# Reading a nanobody interface on a bacterial Fido domain

The starting design is a 113-residue nanobody that sits against a mostly helical face of a bacterial Fido domain-containing protein.

Target: MPDWDADSPRLQQNLRSVLRRIRDSARARELPTVEAARSWHAEMLTGLDLPGMRYAGAFRGEAGLEHAEVRVGRHLGVRAADVGATLTAFERVLHSAVTRLDELVPRDAALDADRIAAVLELCAWAHAEWIRIHPFVNGNGRTARLWANGLAMRYGLPPFVRLRPRPDDDDYGAAGEQAMLGNWGLTAAVFRRMLLRFLDEASQDT

Starting nanobody: QVQLVESGGGLVQPGRSLRLSCAASGYNIGDYFMAWYRQAPGKQRELVASIFIGGTTLYADSVKGRFTISRDNGKNTVYLQMNSLKPEDTAVYYCNVGDDNYWGQGTQVTVSS

This is the structural model for those sequences.
Amino acid sequence: MPDWDADSPRLQQNLRSVLRRIRDSARARELPTVEAARSWHAEMLTGLDLPGMRYAGAFRGEAGLEHAEVRVGRHLGVRAADVGATLTAFERVLHSAVTRLDELVPRDAALDADRIAAVLELCAWAHAEWIRIHPFVNGNGRTARLWANGLAMRYGLPPFVRLRPRPDDDDYGAAGEQAMLGNWGLTAAVFRRMLLRFLDEASQDT
Amino acid sequence: QVQLVESGGGLVQPGRSLRLSCAASGYNIGDYFMAWYRQAPGKQRELVASIFIGGTTLYADSVKGRFTISRDNGKNTVYLQMNSLKPEDTAVYYCNVGDDNYWGQGTQVTVSS
């Protein structure tokens, strides 16, 4: 399979367009939904001539994908038959979290260390849980990174998770393997380092 | 099914402390984030404190530095330690869990001389 994280000018253009839409939704504090993530996946693949394009925007377990199982290394994603219910549970937890975080981080609120820690926890949870579910036949990593960046931007953090190529942090791959087991602590640690590196690089340009 | 029982409210003088408890059943509080809300007479309900699944805590500006949310997963209980109480803290306090919009009965806190 081609490396979707490497060199496709069309994929890069599509990801910039999706990220722009996510930024606008985050700024407006629109309720984040799994249906929006379906649309990110569909747009990301628009105009690409690659195997599996007919499944753009389709979750496993839906028509044509009733038995599509996926594996990351030795770990199976959520069974196709259970993806729909598992995504409903993901969305329910996500909505509860953003509802409370919206109240505790009002628009234009200053970000102190506690607020940043809470936002990072949400970003890491959403990314890792999306990876564990693995709801698409492909493109789950980029979609998970879009979740993390969208939640970061909702609360005034930069989109600190590199979309393409994939993040080069030494533990990013291992964090994904732990996420498949339901353990998202390493994802949180990786994201803390990535945000600090992002902010350090930004401050050095002043 | 899911039950949340708040306790620990009462009448106290300004500057004193109270500790609220929220005992949960039918629910493993460690798998969800928990929150304390309060509602004063004539006001809308407001979020006071939250503890996230990973243990990160966050507070409303009006109580930061005075209130502490914590949990004991072994007792399936969430706490709100309220120090340096002010008359403005007078309200019914509720705990809440997840996206179920499930509430306890509330416990009255009255801060008055």
């Amino acid at each position: 399979m081609p490396d979707w994280d490497a060199d496709s000018p069309r994929l890069q253009q599509n990801l910039r367009s999706v990220l722009r839409r996510i930024r606008d939704s985050a700024r407006a504090r629109e309720l984040p939904t799994v249906e929006a993530a379906r649309s990110w996946h569909a747009e990301m693949l628009t105009g690409l001539d690659l195997p599996g394009m007919r499944y753009a925007g389709a979750f496993r377990g839906e028509a044509g994908l009733e038995h599509a199982e996926v594996r990351v290394g030795r770990h199976l994603g959520v069974r196709a038959a259970d993806v729909g219910a598992t995504l409903t549970a993901f969305e329910r937890v996500l909505h509860s979290a953003v509802t409370r975080l919206d109240e505790l981080v009002p628009r234009d609120a200053a970000l102190d260390a506690d607020r940043i820690a809470a936002v990072l926890e949400l970003c890491a949870w959403a990314h890792a849980e999306w990876i564990r579910i693995h709801p698409f036949v492909n493109g789950n990593g980029r979609t998970a990174r879009l979740w993390a960046n969208g939640l970061a931007m909702r609360y005034g953090l930069p989109p600190f998770v590199r979309l393409r190529p994939r993040p080069d942090d030494d533990d990013y791959g291992a964090a994904g393997e732990q996420a498949m087991l339901g353990n998202w602590g390493l994802t949180a640690a990786v994201f803390r380092r990535m945000l600090l590196r992002f902010l350090d690089e930004a401050s050095q340009d002043t | 099914q899911v039950q949340l029982v708040e306790s620990g409210g009462g009448l106290v003088q300004p500057g004193r402390s109270l500790r609220l408890s929220c005992a949960a059943s039918g629910y493993n509080i460690g798998d969800y984030f928990m929150a304390w809300y309060r509602q004063a007479p004539g006001k809308q309900r407001e979020l006071v404190a939250s503890i996230f699944i990973g243990g990160t805590t966050l507070y409303a500006d009006s109580v930061k530095g005075r209130f502490t949310i914590s949990r004991d997963n072994g007792k399936n209980t969430v706490y709100l330690q309220m120090n340096s109480l002010k008359p403005e803290d007078t309200a019914v306090y509720y705990c809440n869990v997840g996206d179920d919009n499930y509430w306890g009965q509330g416990t009255q806190v009255t801060v008055s001389s």

Numbering runs sequentially along each chain, without an antibody scheme. The binder's CDR1 rests on target A97 and R100, CDR2 lies around A118 and E121, and CDR3 reaches R92, S96 and R100. Its framework forms salt bridges with target D112 and R115.

All structures and binding outcomes here are computed, and none has been checked by experiment. Each candidate carries substitutions in the binder and is compared with the reference, the best design so far.

## 1. F52Y

F52 in CDR2 packs against target L101, A118 and E121. After F52Y, does binding go down?

Prediction: No, it goes up, and this candidate becomes the reference. The added hydroxyl hydrogen-bonds to the backbone of target A97, while the ring touches A97, L101, A118 and L122. That polar anchor probably helps secure a greasy contact.

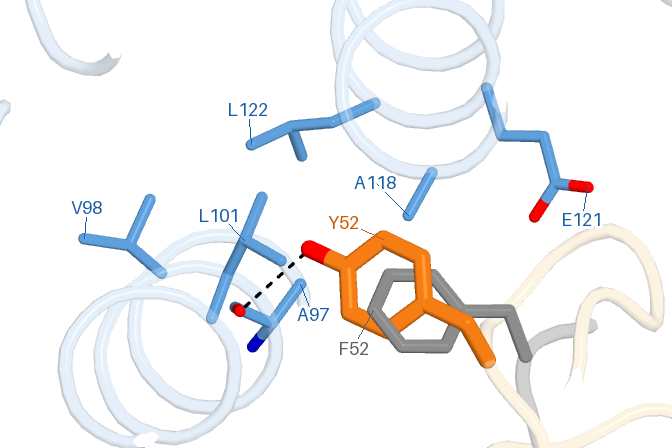
F52Y near target A97, L101, A118 and L122, with the old side chain gray, the new one orange and target residues blue. These views use one predicted model apiece and draw its polar contacts as dashes; the discussion ignores those that don't recur across predictions.

## 2. T56Q

T56 in CDR2 touches target D114 and hydrogen-bonds to E121 through both side chain and backbone. Is binding preserved, improved or reduced following T56Q?

Prediction: Greatly reduced. The model cannot place this candidate reliably. Glutamine can also donate hydrogen bonds, but its longer reach may not suit threonine's close fit against target E121.

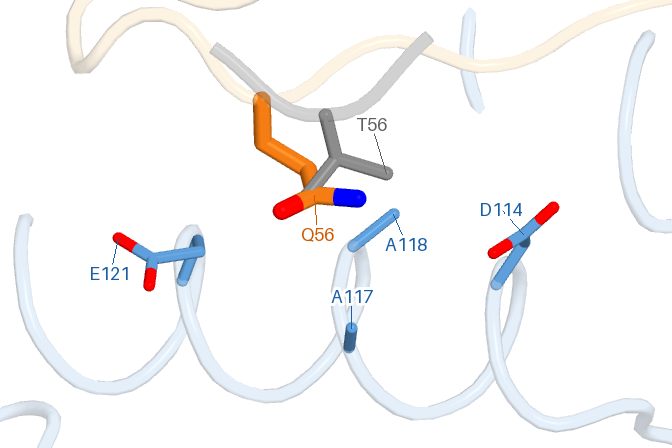
T56Q near target D114, A117, A118 and E121.

## 3. G98R

The backbone of G98 in CDR3 hydrogen-bonds to target S96. Does G98R outperform the reference?

Prediction: No, it underperforms badly, with no dependable binding pose. The loop may need glycine's flexibility or small size here.

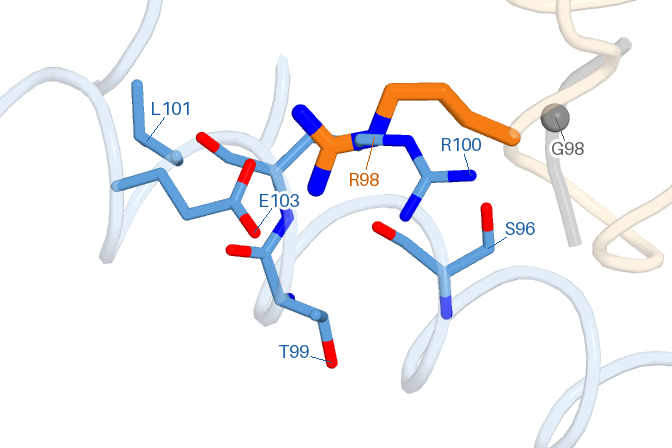
G98R laid onto the earlier design's pose, near target S96, T99, R100 and E103.

## 4. L58I

L58 in CDR2 nestles among target L104, D114, R115 and A118. Would L58I make binding worse or better?

Prediction: Much worse, and the binder's placement becomes uncertain. Isoleucine is similarly greasy but branches closer to the backbone, which suggests that shape matters here.

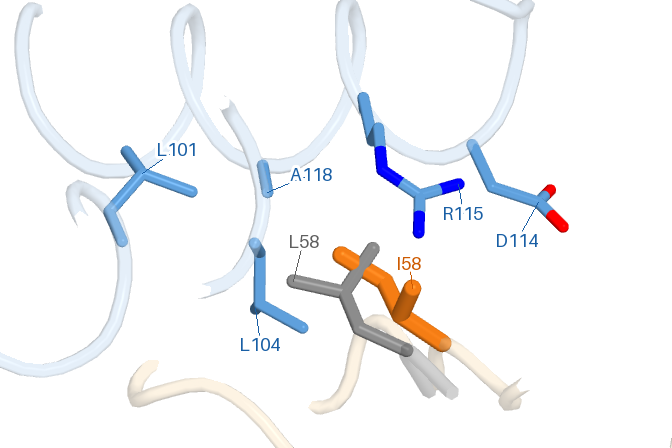
L58I near target L104, D114, R115 and A118.

## 5. D100E

Binder D100 in CDR3 has no consistent contact with the target. After D100E, does binding fall?

Prediction: No, it rises, and E100 is carried forward. The longer side chain only grazes target S96 and T99, too little to explain the gain clearly.

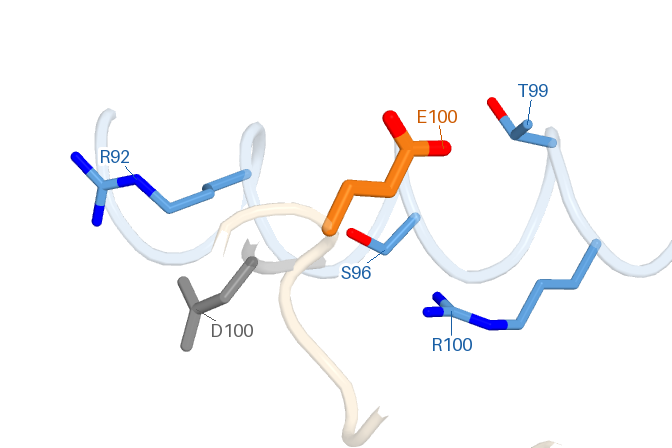
Binder D100E near target R92, S96, T99 and R100.

## 6. Y52F and T56L

Binder Y52 hydrogen-bonds to the backbone of target A97, and binder T56 to target E121. Do Y52F and T56L together preserve, improve or reduce binding?

Prediction: They reduce it sharply, leaving no trustworthy pose. Each removes a hydrogen-bonding hydroxyl, and leucine offers the acidic target E121 no polar side chain. Their separate effects are unknown.

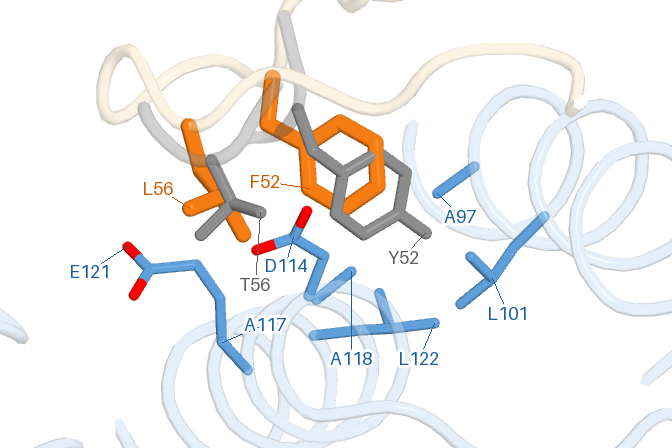
Y52F and T56L near target A97, L101, A118 and E121.

## 7. G54A and N96T

G54 in CDR2 makes a backbone hydrogen bond to target E121, while N96 in CDR3 hydrogen-bonds to target R100. Does combining G54A and N96T beat the reference?

Prediction: No, it falls far short, and no clear pose emerges. Alanine could alter the CDR2 turn, or threonine could miss target R100; either might be responsible.

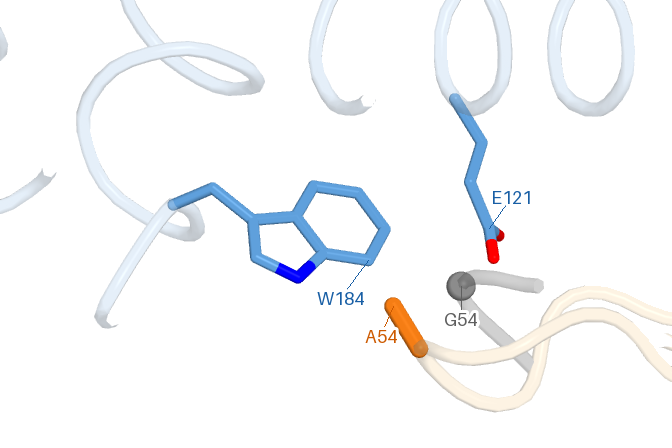
G54A near target E121 and W184.

## 8. Y52F, G54W and T56R

Binder Y52 is anchored to target A97, while G54 and T56 both hydrogen-bond to target E121. Would Y52F, G54W and T56R together make binding worse or better?

Prediction: Better, and all three enter the reference. W54 hydrogen-bonds to target E121 and packs against E121, L122, W125 and W184. R56 lies on target A118 and forms a salt bridge with E121, while F52 keeps only target L101. New aromatic packing and charge pairing plausibly outweigh the lost hydroxyl bond.

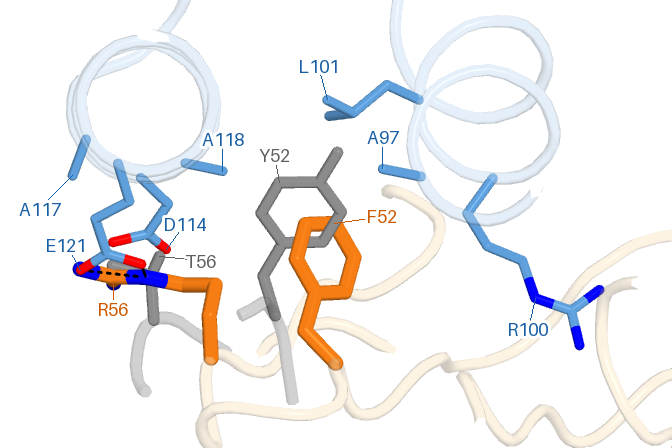
Y52F and T56R near target A97, L101, A118 and E121.

## 9. R56H

Binder R56 rests on target A118 and pairs with E121. After R56H, does binding weaken?

Prediction: Yes, substantially. H56 hydrogen-bonds to target D114 and E121 and packs on A117, A118 and E121, but the salt bridge is gone. Histidine is mostly neutral, so lost charge is a likely cause.

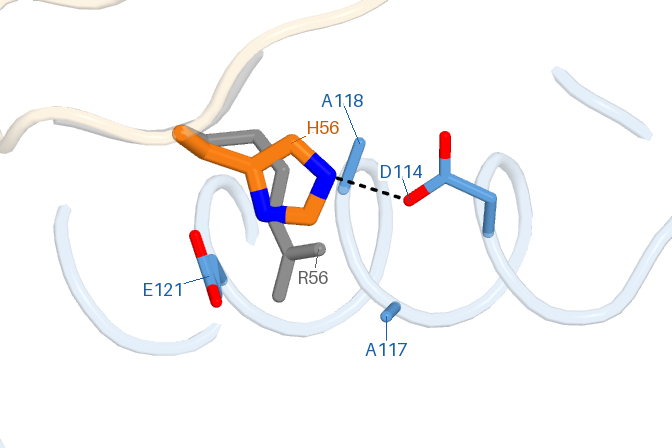
R56H near target D114, A117, A118 and E121.

## 10. R56T

R56T puts the original threonine in place of the arginine paired with target E121. Is binding preserved, improved or reduced?

Prediction: Reduced. T56 touches target A118 and hydrogen-bonds to E121 without a salt bridge. This isolates a benefit of arginine in the current loop, although the contacts do not explain why threonine costs less than histidine.

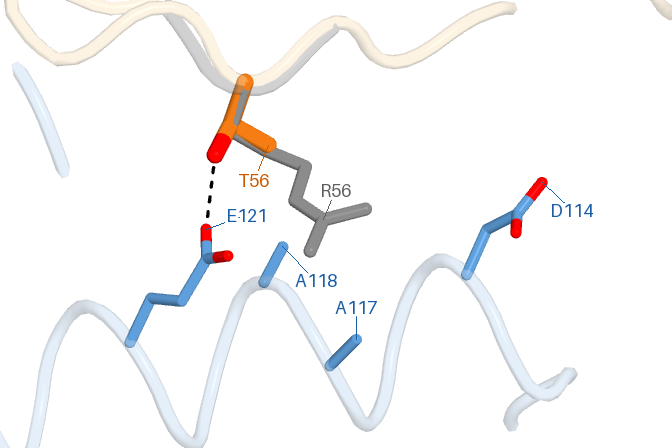
R56T near target D114, A117, A118 and E121.

## 11. F33S and R56L

F33 in CDR1 covers target V93, S96, A97 and R100, with a backbone hydrogen bond to R100. Binder R56 pairs with target E121. Does the candidate with F33S and R56L outperform the reference?

Prediction: No, it does far worse. The binder shifts, bringing S33 to target W184 and L56 to target A97. Removing both a broad ring and a salt bridge probably undermines the original seating.

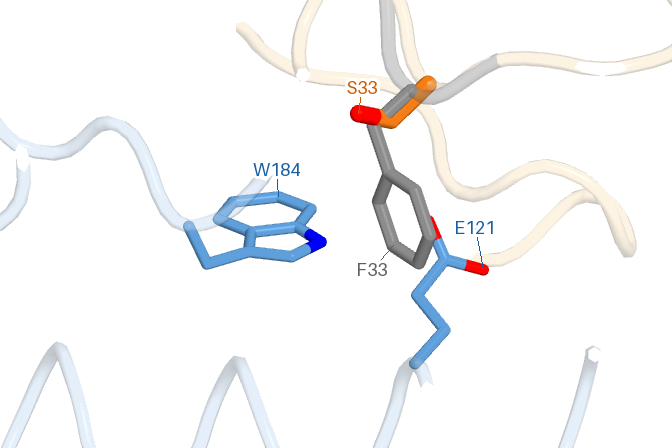
F33S near target E121 and W184, with the old binder laid onto the new pose.

## 12. M34S and I53P

M34 in CDR1 just brushes target R100, and I53 in CDR2 packs against target V93. Would M34S with I53P make binding worse or better?

Prediction: Better, so both are kept. Neither new residue holds a target contact. Binder L47 gains packing on target R100, while F33 and Y37 lose hydrogen bonds to it. Proline might stiffen CDR2 helpfully, but the contacts leave the gain unexplained.

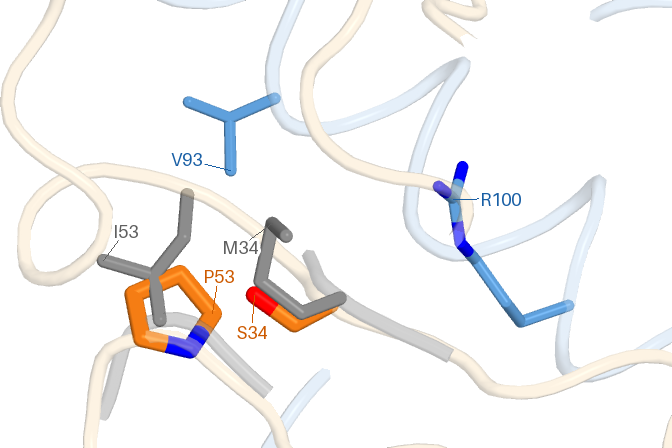
I53P and M34S near target V93 and R100.

## 13. Y32N and N101R

Neither Y32 in CDR1 nor N101 in CDR3 consistently touches the target. After Y32N and N101R, does binding drop?

Prediction: No, it improves, and the pair joins the reference. Both positions remain out of contact, so the effect is probably indirect. Binder F52 now reaches target A97, L58 reaches target L101 and E100 reaches target T99, while binder Y37 loses target E103.

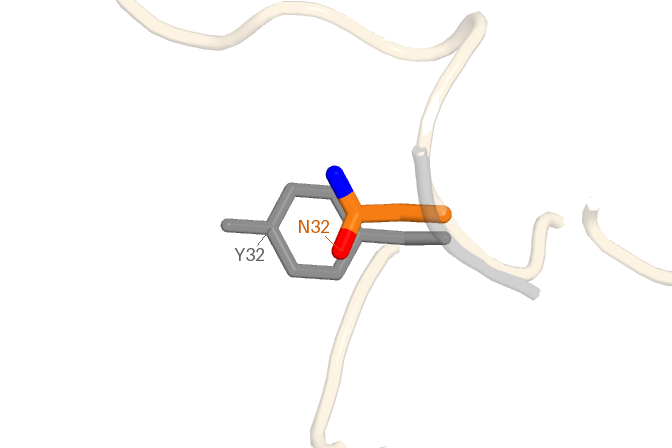
Y32N, with no target residue close enough to draw.

## 14. G98L

The backbone of binder G98 now hydrogen-bonds to target R100. Does G98L preserve, improve or reduce binding?

Prediction: It reduces binding. L98 makes no lasting contact, and binder E100 loses its salt bridge with target R100 and sits near the like-charged E103. As with arginine, a bulky side chain may distort CDR3.

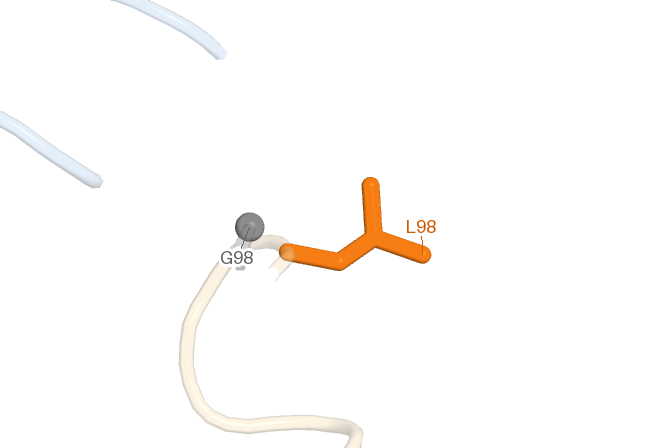
G98L, with no target residue near enough to show.

## 15. F33Q and R56F

Binder F33 spans target V93, S96, A97 and R100, and binder R56 pairs with target E121. Do F33Q and R56F together surpass the reference?

Prediction: No, they trail it by a wide margin. Q33 hydrogen-bonds to target R100 but gives up V93. F56 packs on target A117, A118 and E121 without a salt bridge, and binder W54 loses its hydrogen bond to E121. Weaker polar pairing there may contribute, though neither substitution is isolated.

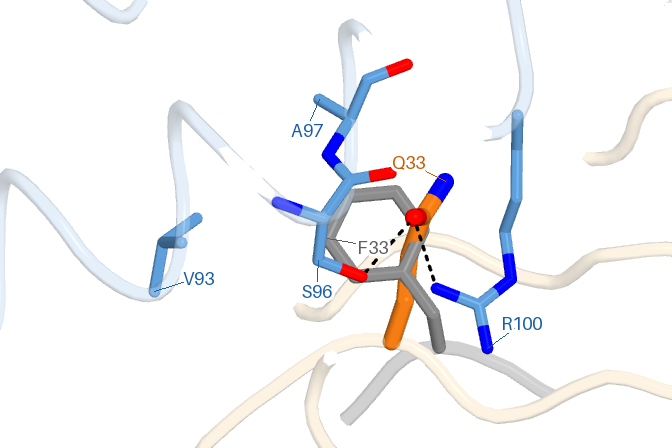
F33Q near target V93, S96, A97 and R100.

## 16. Y59M

Y59 in CDR2 hydrogen-bonds through its backbone to target R115. Would Y59M make binding worse or better?

Prediction: Neither; it is about level, and the reference keeps Y59. M59 makes the same backbone bond, which likely explains the tolerance.

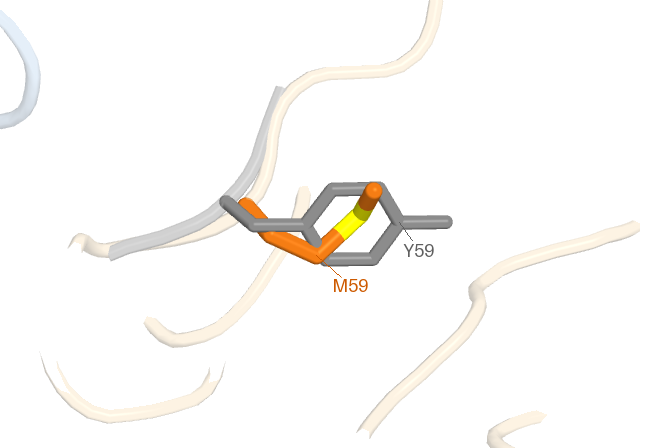
Y59M, with no target residue close enough to draw.

## 17. F52Y, N96Y and G98Q

Binder F52 packs on target A97 and L101, while N96 and the G98 backbone hydrogen-bond to target R100. After F52Y, N96Y and G98Q, does binding go down?

Prediction: Yes, steeply. Y52 regains its bond to the target A97 backbone but loses L101. Y96 still hydrogen-bonds to target R100, Q98 touches target R92, and binder F33 loses target V93 and A97. Replacing G98 is a plausible cause, given the earlier candidates, but blame cannot be assigned.

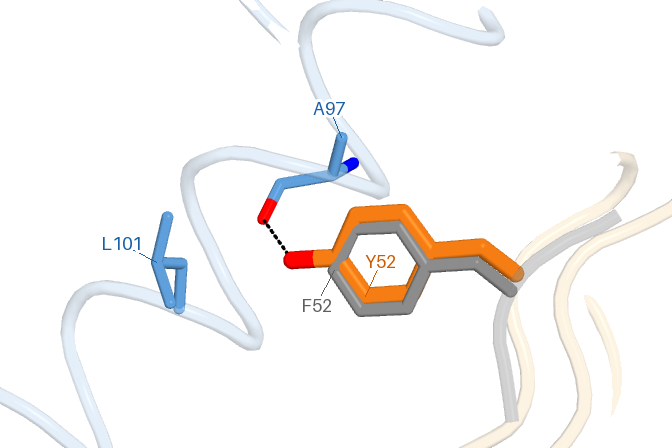
F52Y near target A97 and L101.

## What this target wants

The best design is candidate 13, predicted to bind far better than the start, with a confidently modelled interface. It carries Y32N, M34S, I53P, G54W, T56R, D100E and N101R, with position 52 back to phenylalanine.

Final nanobody: QVQLVESGGGLVQPGRSLRLSCAASGYNIGDNFSAWYRQAPGKQRELVASIFPWGRTLYADSVKGRFTISRDNGKNTVYLQMNSLKPEDTAVYYCNVGDERYWGQGTQVTVSS

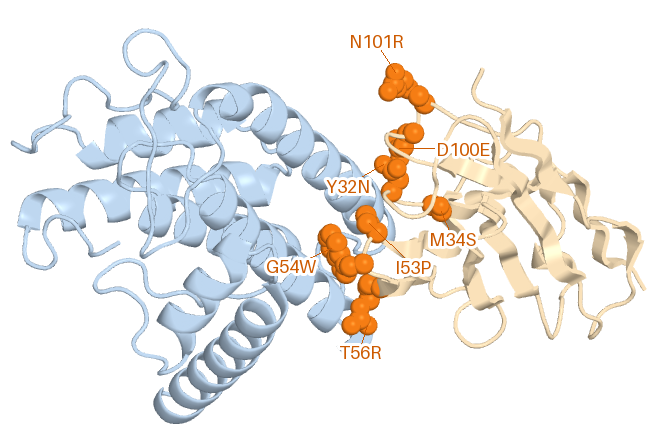
The final complex, with the target pale blue, the binder pale orange and side chains that differ from the start as orange spheres.

The predictions favor a CDR2 that surrounds target E121: a long, positive arginine at binder position 56, and tryptophan at 54 also reaching target L122, W125 and W184. They favor aromatic rings at binder 33 and 52 over target A97, and leucine at 58 against target L101, L104 and A118.

Target R100 is the other hub, met by binder N96, the G98 backbone and the acidic E100. Framework L47 packs alongside, while binder D61 pairs with target R115 and K64 with target D112 and D114. Binder position 59 tolerates methionine, apparently because it works through its backbone.

The predictions argue against bulky replacements for binder G98, isoleucine at 58, and giving up the charge of R56. Losing the F33 ring also looks risky, though it was only tried alongside losing R56.